Side-chain replacements in an antibody Fv against ribosomal protein uL29

The target is large ribosomal subunit protein uL29 from a Deltaproteobacteria bacterium.

Target sequence (residues named without a prefix): MKAREFRNMDPEQIKNEIRNLKESLFKLRFQHFTGQLDNPMKLRNTRRDLARAYTVLREKLGQKDISNKKSK

Starting Fv (heavy chain H: and light chain L:, each numbered sequentially): VH: QVQLVETGGGLVQPGGSLRLSCEASEITSSINLLTWVRQAPGKGLEWVSLISDQGNTALSDSLKGRFTVSRDNSKNTMNLEMNSLRAGDTAVYYCARLELKNRAEVLVWGQGTTVTVSS VL: AIQLTQSPSSLSASVGDRVTITCQATHDETAPLNWYQQKPGKAPKLLIYDIYDLETGVPSRFSGSGFGTTFTFTISSLQPEDIATYFCHQSFLTDSIFGPGTKVEIK

Here is the predicted structure of the unmutated complex.
Amino acid sequence: MKAREFRNMDPEQIKNEIRNLKESLFKLRFQHFTGQLDNPMKLRNTRRDLARAYTVLREKLGQKDISNKKSK
Amino acid sequence: QVQLVETGGGLVQPGGSLRLSCEASEITSSINLLTWVRQAPGKGLEWVSLISDQGNTALSDSLKGRFTVSRDNSKNTMNLEMNSLRAGDTAVYYCARLELKNRAEVLVWGQGTTVTVSS
Amino acid sequence: AIQLTQSPSSLSASVGDRVTITCQATHDETAPLNWYQQKPGKAPKLLIYDIYDLETGVPSRFSGSGFGTTFTFTISSLQPEDIATYFCHQSFLTDSIFGPGTKVEIK
Repeated sequence: MKAREFRNMDPEQIKNEIRNLKESLFKLRFQHFTGQLDNPMKLRNTRRDLARAYTVLREKLGQKDISNKKSK
Repeated sequence: QVQLVETGGGLVQPGGSLRLSCEASEITSSINLLTWVRQAPGKGLEWVSLISDQGNTALSDSLKGRFTVSRDNSKNTMNLEMNSLRAGDTAVYYCARLELKNRAEVLVWGQGTTVTVSS
Repeated sequence: AIQLTQSPSSLSASVGDRVTITCQATHDETAPLNWYQQKPGKAPKLLIYDIYDLETGVPSRFSGSGFGTTFTFTISSLQPEDIATYFCHQSFLTDSIFGPGTKVEIK
């Protein structure tokens, strides 16, 4: 997912996507650890999408406050 | 409430061996990964090993060949076999369980057991 | 190599002071970050997980924040029982990565 796709979301939508990406990332890491991951690019792409989502969320809320709010 | 109890620490001479054990009193269902982490006197925390409930293991590169981790799921125990011990292995050894808490990987720690390697 | 750094390495403050500790990841991977308190002679205790979330029973004077690869831990009003070493932590399943710790003392 490209950064511009996240920029079309409101902050709550981005937070939900971050939650989903964290869950996917854990599952992919576990699959990799147990030798069950067929395509390592899935892991890399998920990490990159998570980083993009965080970057866009920070931009939308400014460089203050996002980290002081309770997560969902 | 989960409790982790480490045993097997003690005083050993350089070149000696010890086996540490960690007994989990309760298992949560979502993730079942056990870890050894050590802390030398006055120093920070150093990851030692990880073992899954399926027997997959990972060890710190510097400890491979000297340390081995194993697990007995029927007893809810994890063991650390330590061989060719050196003064630098002197530390408190903590058992910890890796849990998924709101999608974050966190450690729940045992009390620790002390290993002292001295002549 | 994936590493966490912390600043400062130690600090001394008065009761009631605001204390801030910074943890920085040396890698580009954005991941959940946790904070542990370790009192002398005790095992580490989880205070904050997933950057912001307080563990059950942790006083509200503790808080966490983070942007990208820079994370902060704050004690809003330092208490005598907060004398401890504080560690940041990330887990990538196959290992746990710890910051070097920040020792907090009372003046």

All structures and outcomes here are a model's predictions, and none comes from an experiment.

1. What follows from changing H:Gln54 to Arg and L:Thr30 to Leu? The glutamine grazes target Thr34, and the threonine rests against Ala51 and Tyr54. Computed binding goes down, so the starting Fv remains the working design. The variant cannot be placed reliably on the target, leaving the effect of each larger side chain unknown.

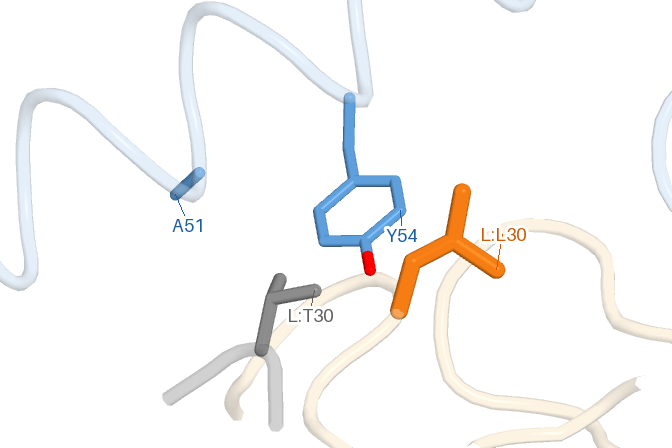
L:Thr30 to Leu is overlaid on the working design near Ala51 and Tyr54, with the old side chain gray, the new one orange and target residues blue. In every panel, a dashed line is a polar contact in that particular model; only those that persist from model to model count as bonds in the text.

2. How does the site take three larger aromatics, H:Leu50 to Trp, H:Leu100 to Tyr and L:Phe92 to Trp? The old residues meet target Phe33, Phe26 and Arg29, respectively. The modelled interface deteriorates. No dependable structure emerges, but crowding at already occupied surfaces is a plausible cause.

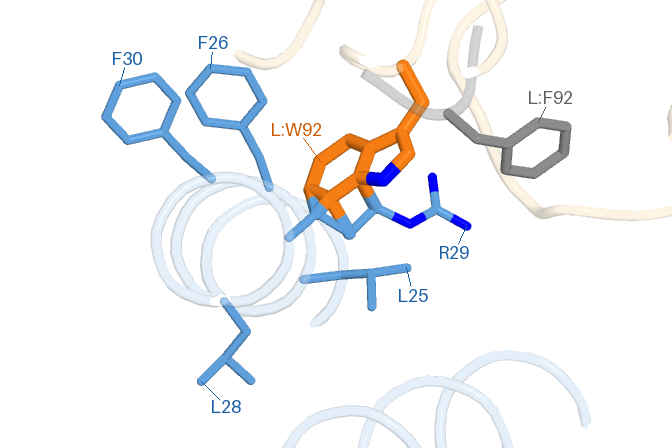
L:Phe92 to Trp is shown with target Leu25, Phe26, Leu28, Arg29 and Phe30.

3. H:Asn56 lies against target Phe33 and Thr34, while L:Tyr52 has no lasting contact. What do H:Asn56 to Glu and L:Tyr52 to Val do? Predicted affinity decreases, and the binding geometry is uncertain. A carboxylate may be poorly suited beside a phenyl ring, though the valine could also matter indirectly.

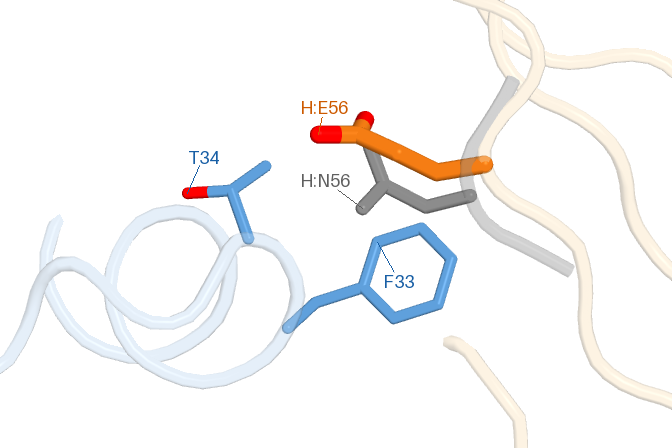
H:Asn56 to Glu is overlaid on the working design beside target Phe33 and Thr34.

4. What happens with H:Leu33 to Phe, H:Gln54 to Asp, H:Asn56 to Ser and L:Thr30 to Asp? The leucine brushes target Phe33, the glutamine brushes Thr34, the asparagine contacts both, and the threonine meets Ala51 and Tyr54. Computed binding goes down. Without a trustworthy pose, charge on the largely nonpolar Ala51 and Tyr54 patch is only one possible explanation.

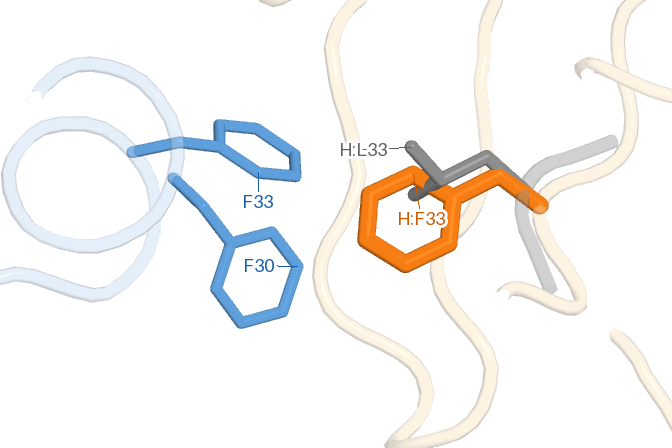
H:Leu33 to Phe is superimposed on the working design near target Phe30 and Phe33.

5. L:Glu29 forms salt bridges with target Arg29 and Arg47, and H:Leu33 just reaches Phe33. What is the effect of H:Leu33 to Tyr with L:Glu29 to Gln? The modelled interface deteriorates, and the new contacts are unresolved. The cause is unclear, although this round and round 4 both put a ring at H:33, where space may be limited.

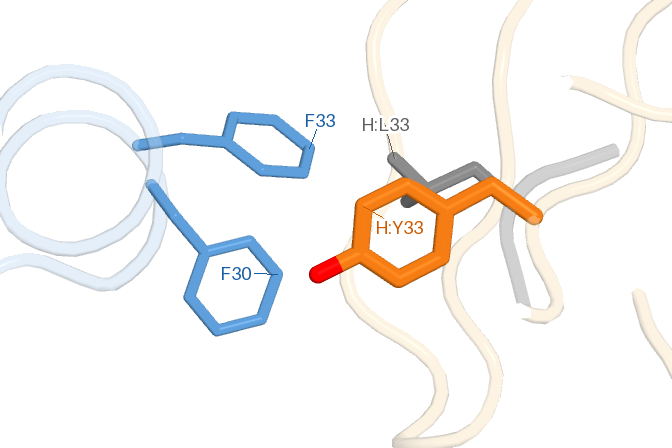
H:Leu33 to Tyr appears in the working design's pose with target Phe30 and Phe33.

6. How do H:Ile31 to Tyr, H:Gln54 to Arg and L:Glu29 to Asn fare together? The isoleucine sits on target Phe26, the glutamine skims Thr34, and the glutamate pairs with Arg29 and Arg47. Predicted affinity decreases. The model settles on no clear arrangement; perhaps nothing in this combination makes up for the lost salt bridges.

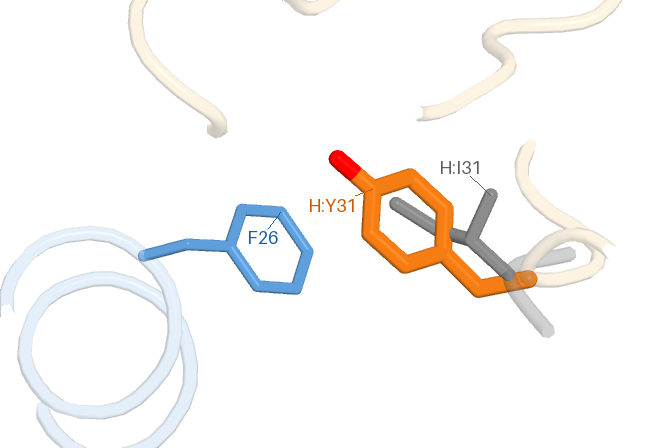
H:Ile31 to Tyr is overlaid on the working design next to target Phe26.

7. What comes of H:Ile31 to Asn, H:Asn102 to Gly, H:Glu105 to Leu and L:Glu29 to Met? H:Ile31 and H:Glu105 both touch target Phe26, H:Asn102 has no regular partner, and L:Glu29 bridges to Arg29 and Arg47. Computed binding goes down, leaving the starting Fv as the working design. No reliable contacts explain this, but a polar amide at H:31 would probably cover Phe26 less well.

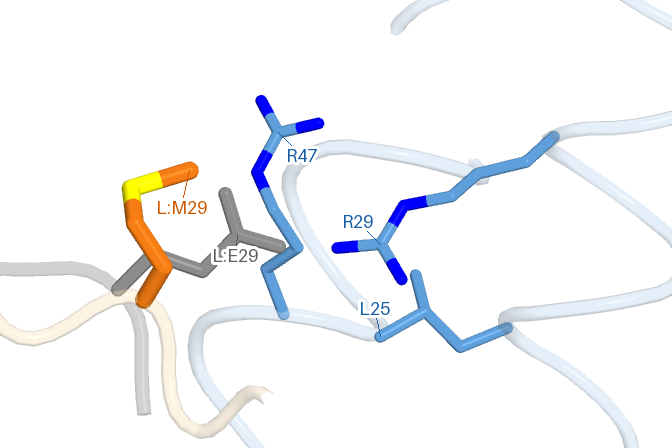
L:Glu29 to Met is superimposed on the working design among target Leu25, Arg29 and Arg47.

8. What if H:Ile31 to Tyr, H:Gln54 to Arg, L:Glu29 to Asn and L:Thr30 to Leu come together? The old heavy-chain residues contact target Phe26 and, faintly, Thr34; the glutamate pairs with Arg29 and Arg47, and the threonine meets Ala51 and Tyr54. Predicted affinity increases, and all four replacements enter the working design. H:Tyr31 spans Phe26 and Phe30, H:Arg54 lies along Thr34 and hydrogen-bonds to Gln36, and L:Leu30 reaches Leu50 as well as Ala51 and Tyr54. L:Asn29 makes no lasting contact. Elsewhere, the L:Phe92 backbone gains a hydrogen bond to Arg29, and L:Leu93 leaves Phe30. Broader nonpolar packing probably outweighs the missing salt bridges. Only L:Leu30 separates this variant from round 6, so it makes the difference in that background. Yet it loses with H:Arg54 alone in round 1, suggesting that it needs H:Tyr31, L:Asn29 or both.

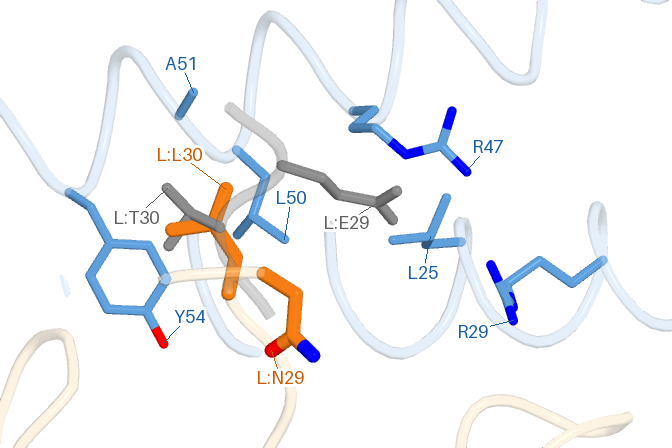
L:Thr30 to Leu and L:Glu29 to Asn are shown with target Arg29, Arg47, Leu50, Ala51 and Tyr54.

9. H:Ser52 touches target Phe33, H:Arg54 engages Thr34 and Gln36, and L:Leu30 covers Leu50, Ala51 and Tyr54. Where do H:Ser52 to Asn, H:Arg54 to Lys and L:Leu30 to Arg lead? The modelled interface deteriorates sharply, with no credible placement. Putting charge on the nonpolar patch, as in round 4, is a likely contributor, but the replacements cannot be separated.

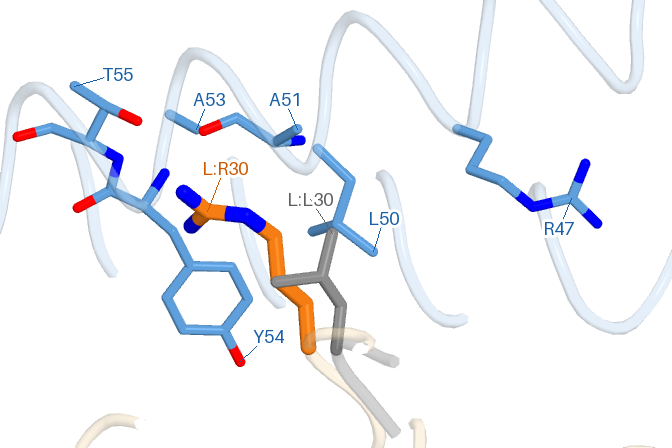
L:Leu30 to Arg is overlaid on the working design near target Arg47, Leu50, Ala51 and Tyr54.

10. What is the result of shortening H:Arg54 to Gln, H:Leu100 to Ser and H:Glu105 to Asp? The arginine meets target Thr34 and Gln36, and the others lean on Phe26. Predicted affinity decreases. The new geometry is uncertain, but shorter side chains may leave the Phe26 ring less well covered.

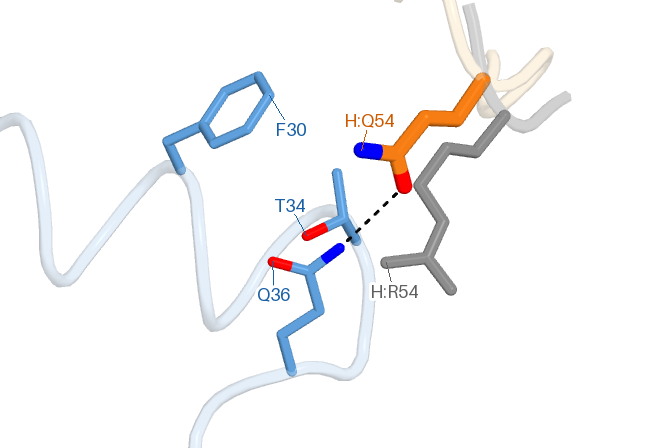
H:Arg54 to Gln is drawn beside target Phe30, Thr34 and Gln36.

11. How do the conservative replacements H:Tyr31 to Phe, H:Leu100 to Ile and L:Leu93 to Ile behave? All three old residues contact target Phe26; the tyrosine also meets Phe30, and L:Leu93 reaches Arg29 and Phe33. Computed binding goes down. Although no firm pose shows why, the fit around Phe26 may depend on where a side chain branches, or on the tyrosine hydroxyl.

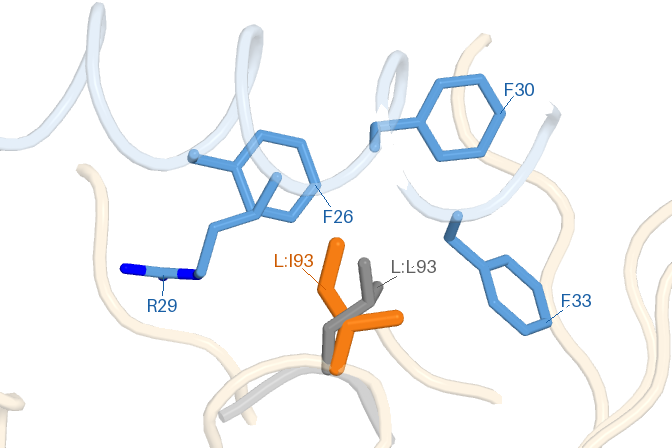
L:Leu93 to Ile is shown among target Phe26, Arg29, Phe30 and Phe33.

12. Neither H:Ser30 nor L:Asp53 touches the target consistently. What do H:Ser30 to Gly and L:Asp53 to Glu bring? The modelled interface deteriorates, and the variant has no well-defined placement. Contacts do not explain the result; a change in loop shape or flexibility is possible.

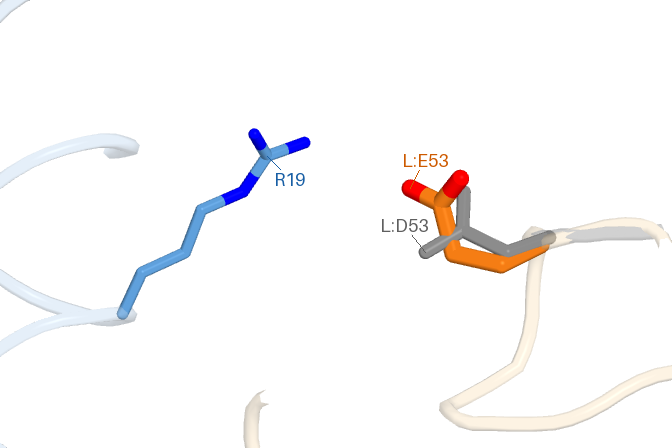
L:Asp53 to Glu appears in the working design's pose with target Arg19.

13. What follows from L:Leu30 to Ile, L:Pro32 to Gln, L:Phe92 to Gln and L:Leu93 to Lys? In order, the old residues cover the target's Leu50 patch, touch Lys22, bond to Arg29 through the backbone, and meet Phe26, Arg29 and Phe33. Predicted affinity decreases, so round 8 still supplies the working design. The new contacts are unknown, though lysine is plausibly a poor substitute between aromatic rings.

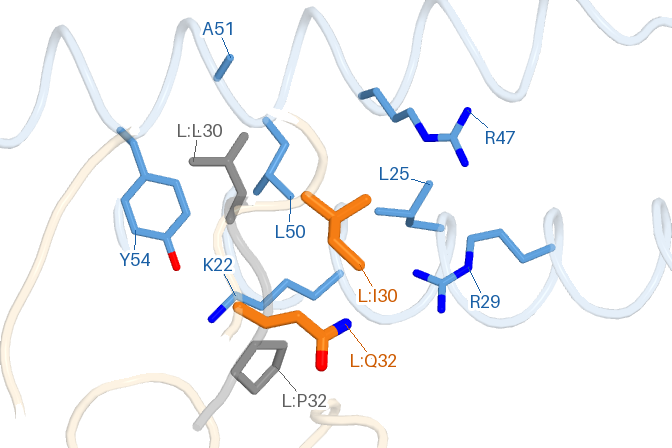
L:Leu30 to Ile and L:Pro32 to Gln are drawn with target Lys22, Arg29, Leu50, Ala51 and Tyr54.

14. What about L:Pro32 to Ser with L:Phe92 to Leu? The proline rests on target Lys22, and the phenylalanine's backbone hydrogen-bonds to Arg29. Computed binding goes up, and both replacements are kept. L:Ser32 only grazes Lys22, while L:Leu92 packs against Arg29. H:Glu105 gains a salt bridge to Arg29 and H:Leu33 settles on Phe33, although H:Arg54 loses its bond to Gln36 and L:Leu93 leaves Phe26. Less bulk at L:92 may let the interface resettle, consistent with round 2's tryptophan, but glutamine is also smaller and round 13 loses. Neither replacement can be credited alone.

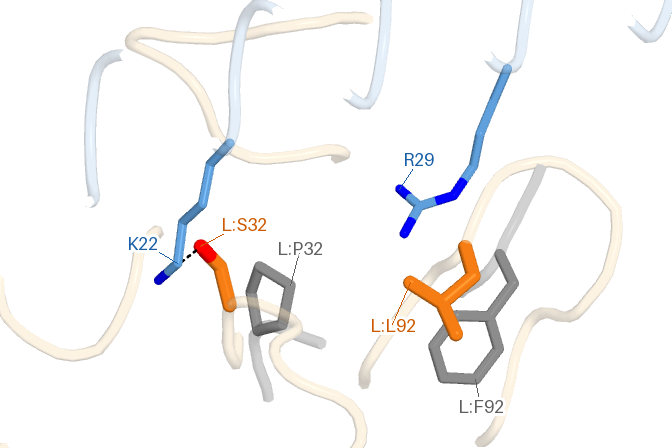
L:Phe92 to Leu and L:Pro32 to Ser are shown beside target Lys22 and Arg29.

15. H:Arg103 lies against target Arg19 and forms a salt bridge with Glu23, whereas L:Asp95 and L:Ser96 lack steady partners. What is the effect of H:Arg103 to Gly, L:Asp95 to Glu and L:Ser96 to Ile? The modelled interface improves, and the working design takes all three. H:Gly103 merely skims Arg19, Lys22 and Glu23, and the light-chain pair still makes no lasting contact. H:Leu100 now packs against Glu23, H:Arg54 against Thr34 and L:Leu93 against Phe26, while the bridge from H:Glu105 to Arg29 disappears. Removing a bulky positive group beside Arg19 may help the loop settle, though the light-chain replacements could contribute indirectly.

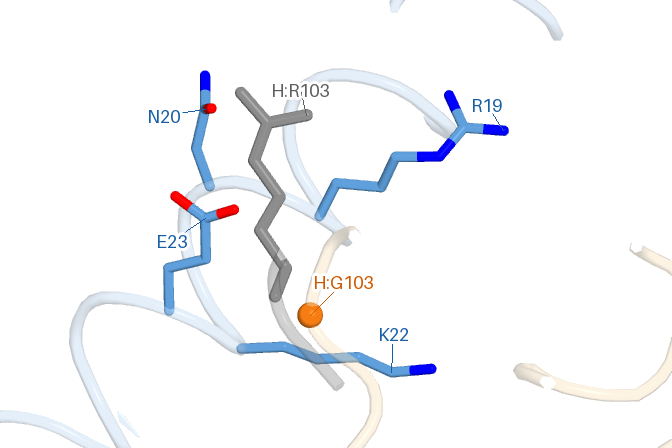
H:Arg103 to Gly is drawn with target Arg19, Asn20, Lys22 and Glu23.

The best design overall carries the replacements of rounds 8, 14 and 15. Its computed binding is far above the starting Fv's, and its interface is predicted with moderate confidence.

Final sequence: VH: QVQLVETGGGLVQPGGSLRLSCEASEITSSYNLLTWVRQAPGKGLEWVSLISDRGNTALSDSLKGRFTVSRDNSKNTMNLEMNSLRAGDTAVYYCARLELKNGAEVLVWGQGTTVTVSS VL: AIQLTQSPSSLSASVGDRVTITCQATHDNLASLNWYQQKPGKAPKLLIYDIYDLETGVPSRFSGSGFGTTFTFTISSLQPEDIATYFCHQSLLTEIIFGPGTKVEIK

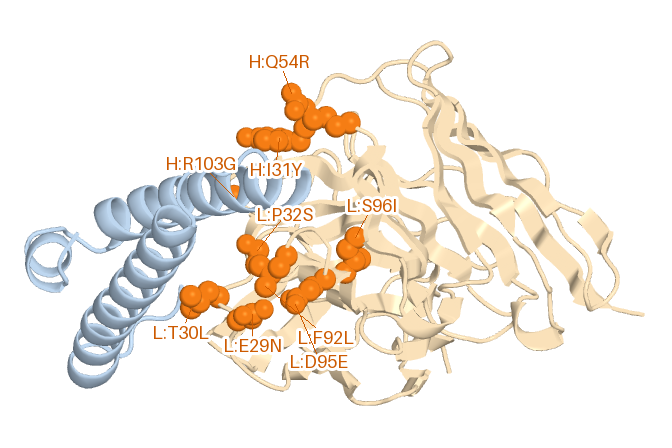
The whole final complex shows the target in pale blue and the binder in pale orange, with side chains that differ from the start as orange spheres.

The predictions favor close, mostly nonpolar cover for the target's helical Phe26, Phe30 and Phe33. H:Tyr31 and H:Leu33 cover the first two rings, with H:Leu98, H:Leu100, H:Glu105 and L:Leu93 also around Phe26. Phe33 takes aliphatic or small polar neighbors: H:Leu50, H:Ser52, H:Ala58, L:Leu93, L:Thr94 and H:Asn56, which also hydrogen-bonds to its backbone. The long H:Arg54 side chain lies on Thr34.

On the light chain, they favor leucine at L:30 against target Leu50, Ala51 and Tyr54, when accompanied by the other round 8 replacements. Framework L:Phe67 extends that cover to Leu57 and Arg58, and L:Leu92 meets Arg29. Target Lys22 takes polar partners, a salt bridge from L:Asp50 and a hydrogen bond from L:Ser32, while glycine at H:103 appears to suit the surface near Arg19.

Because every round combines replacements, the warnings are tentative: the predictions lean against charge at L:30, L:93 or H:56, larger rings at H:33, H:50 or L:92, and shorter polar or differently branched side chains around target Phe26.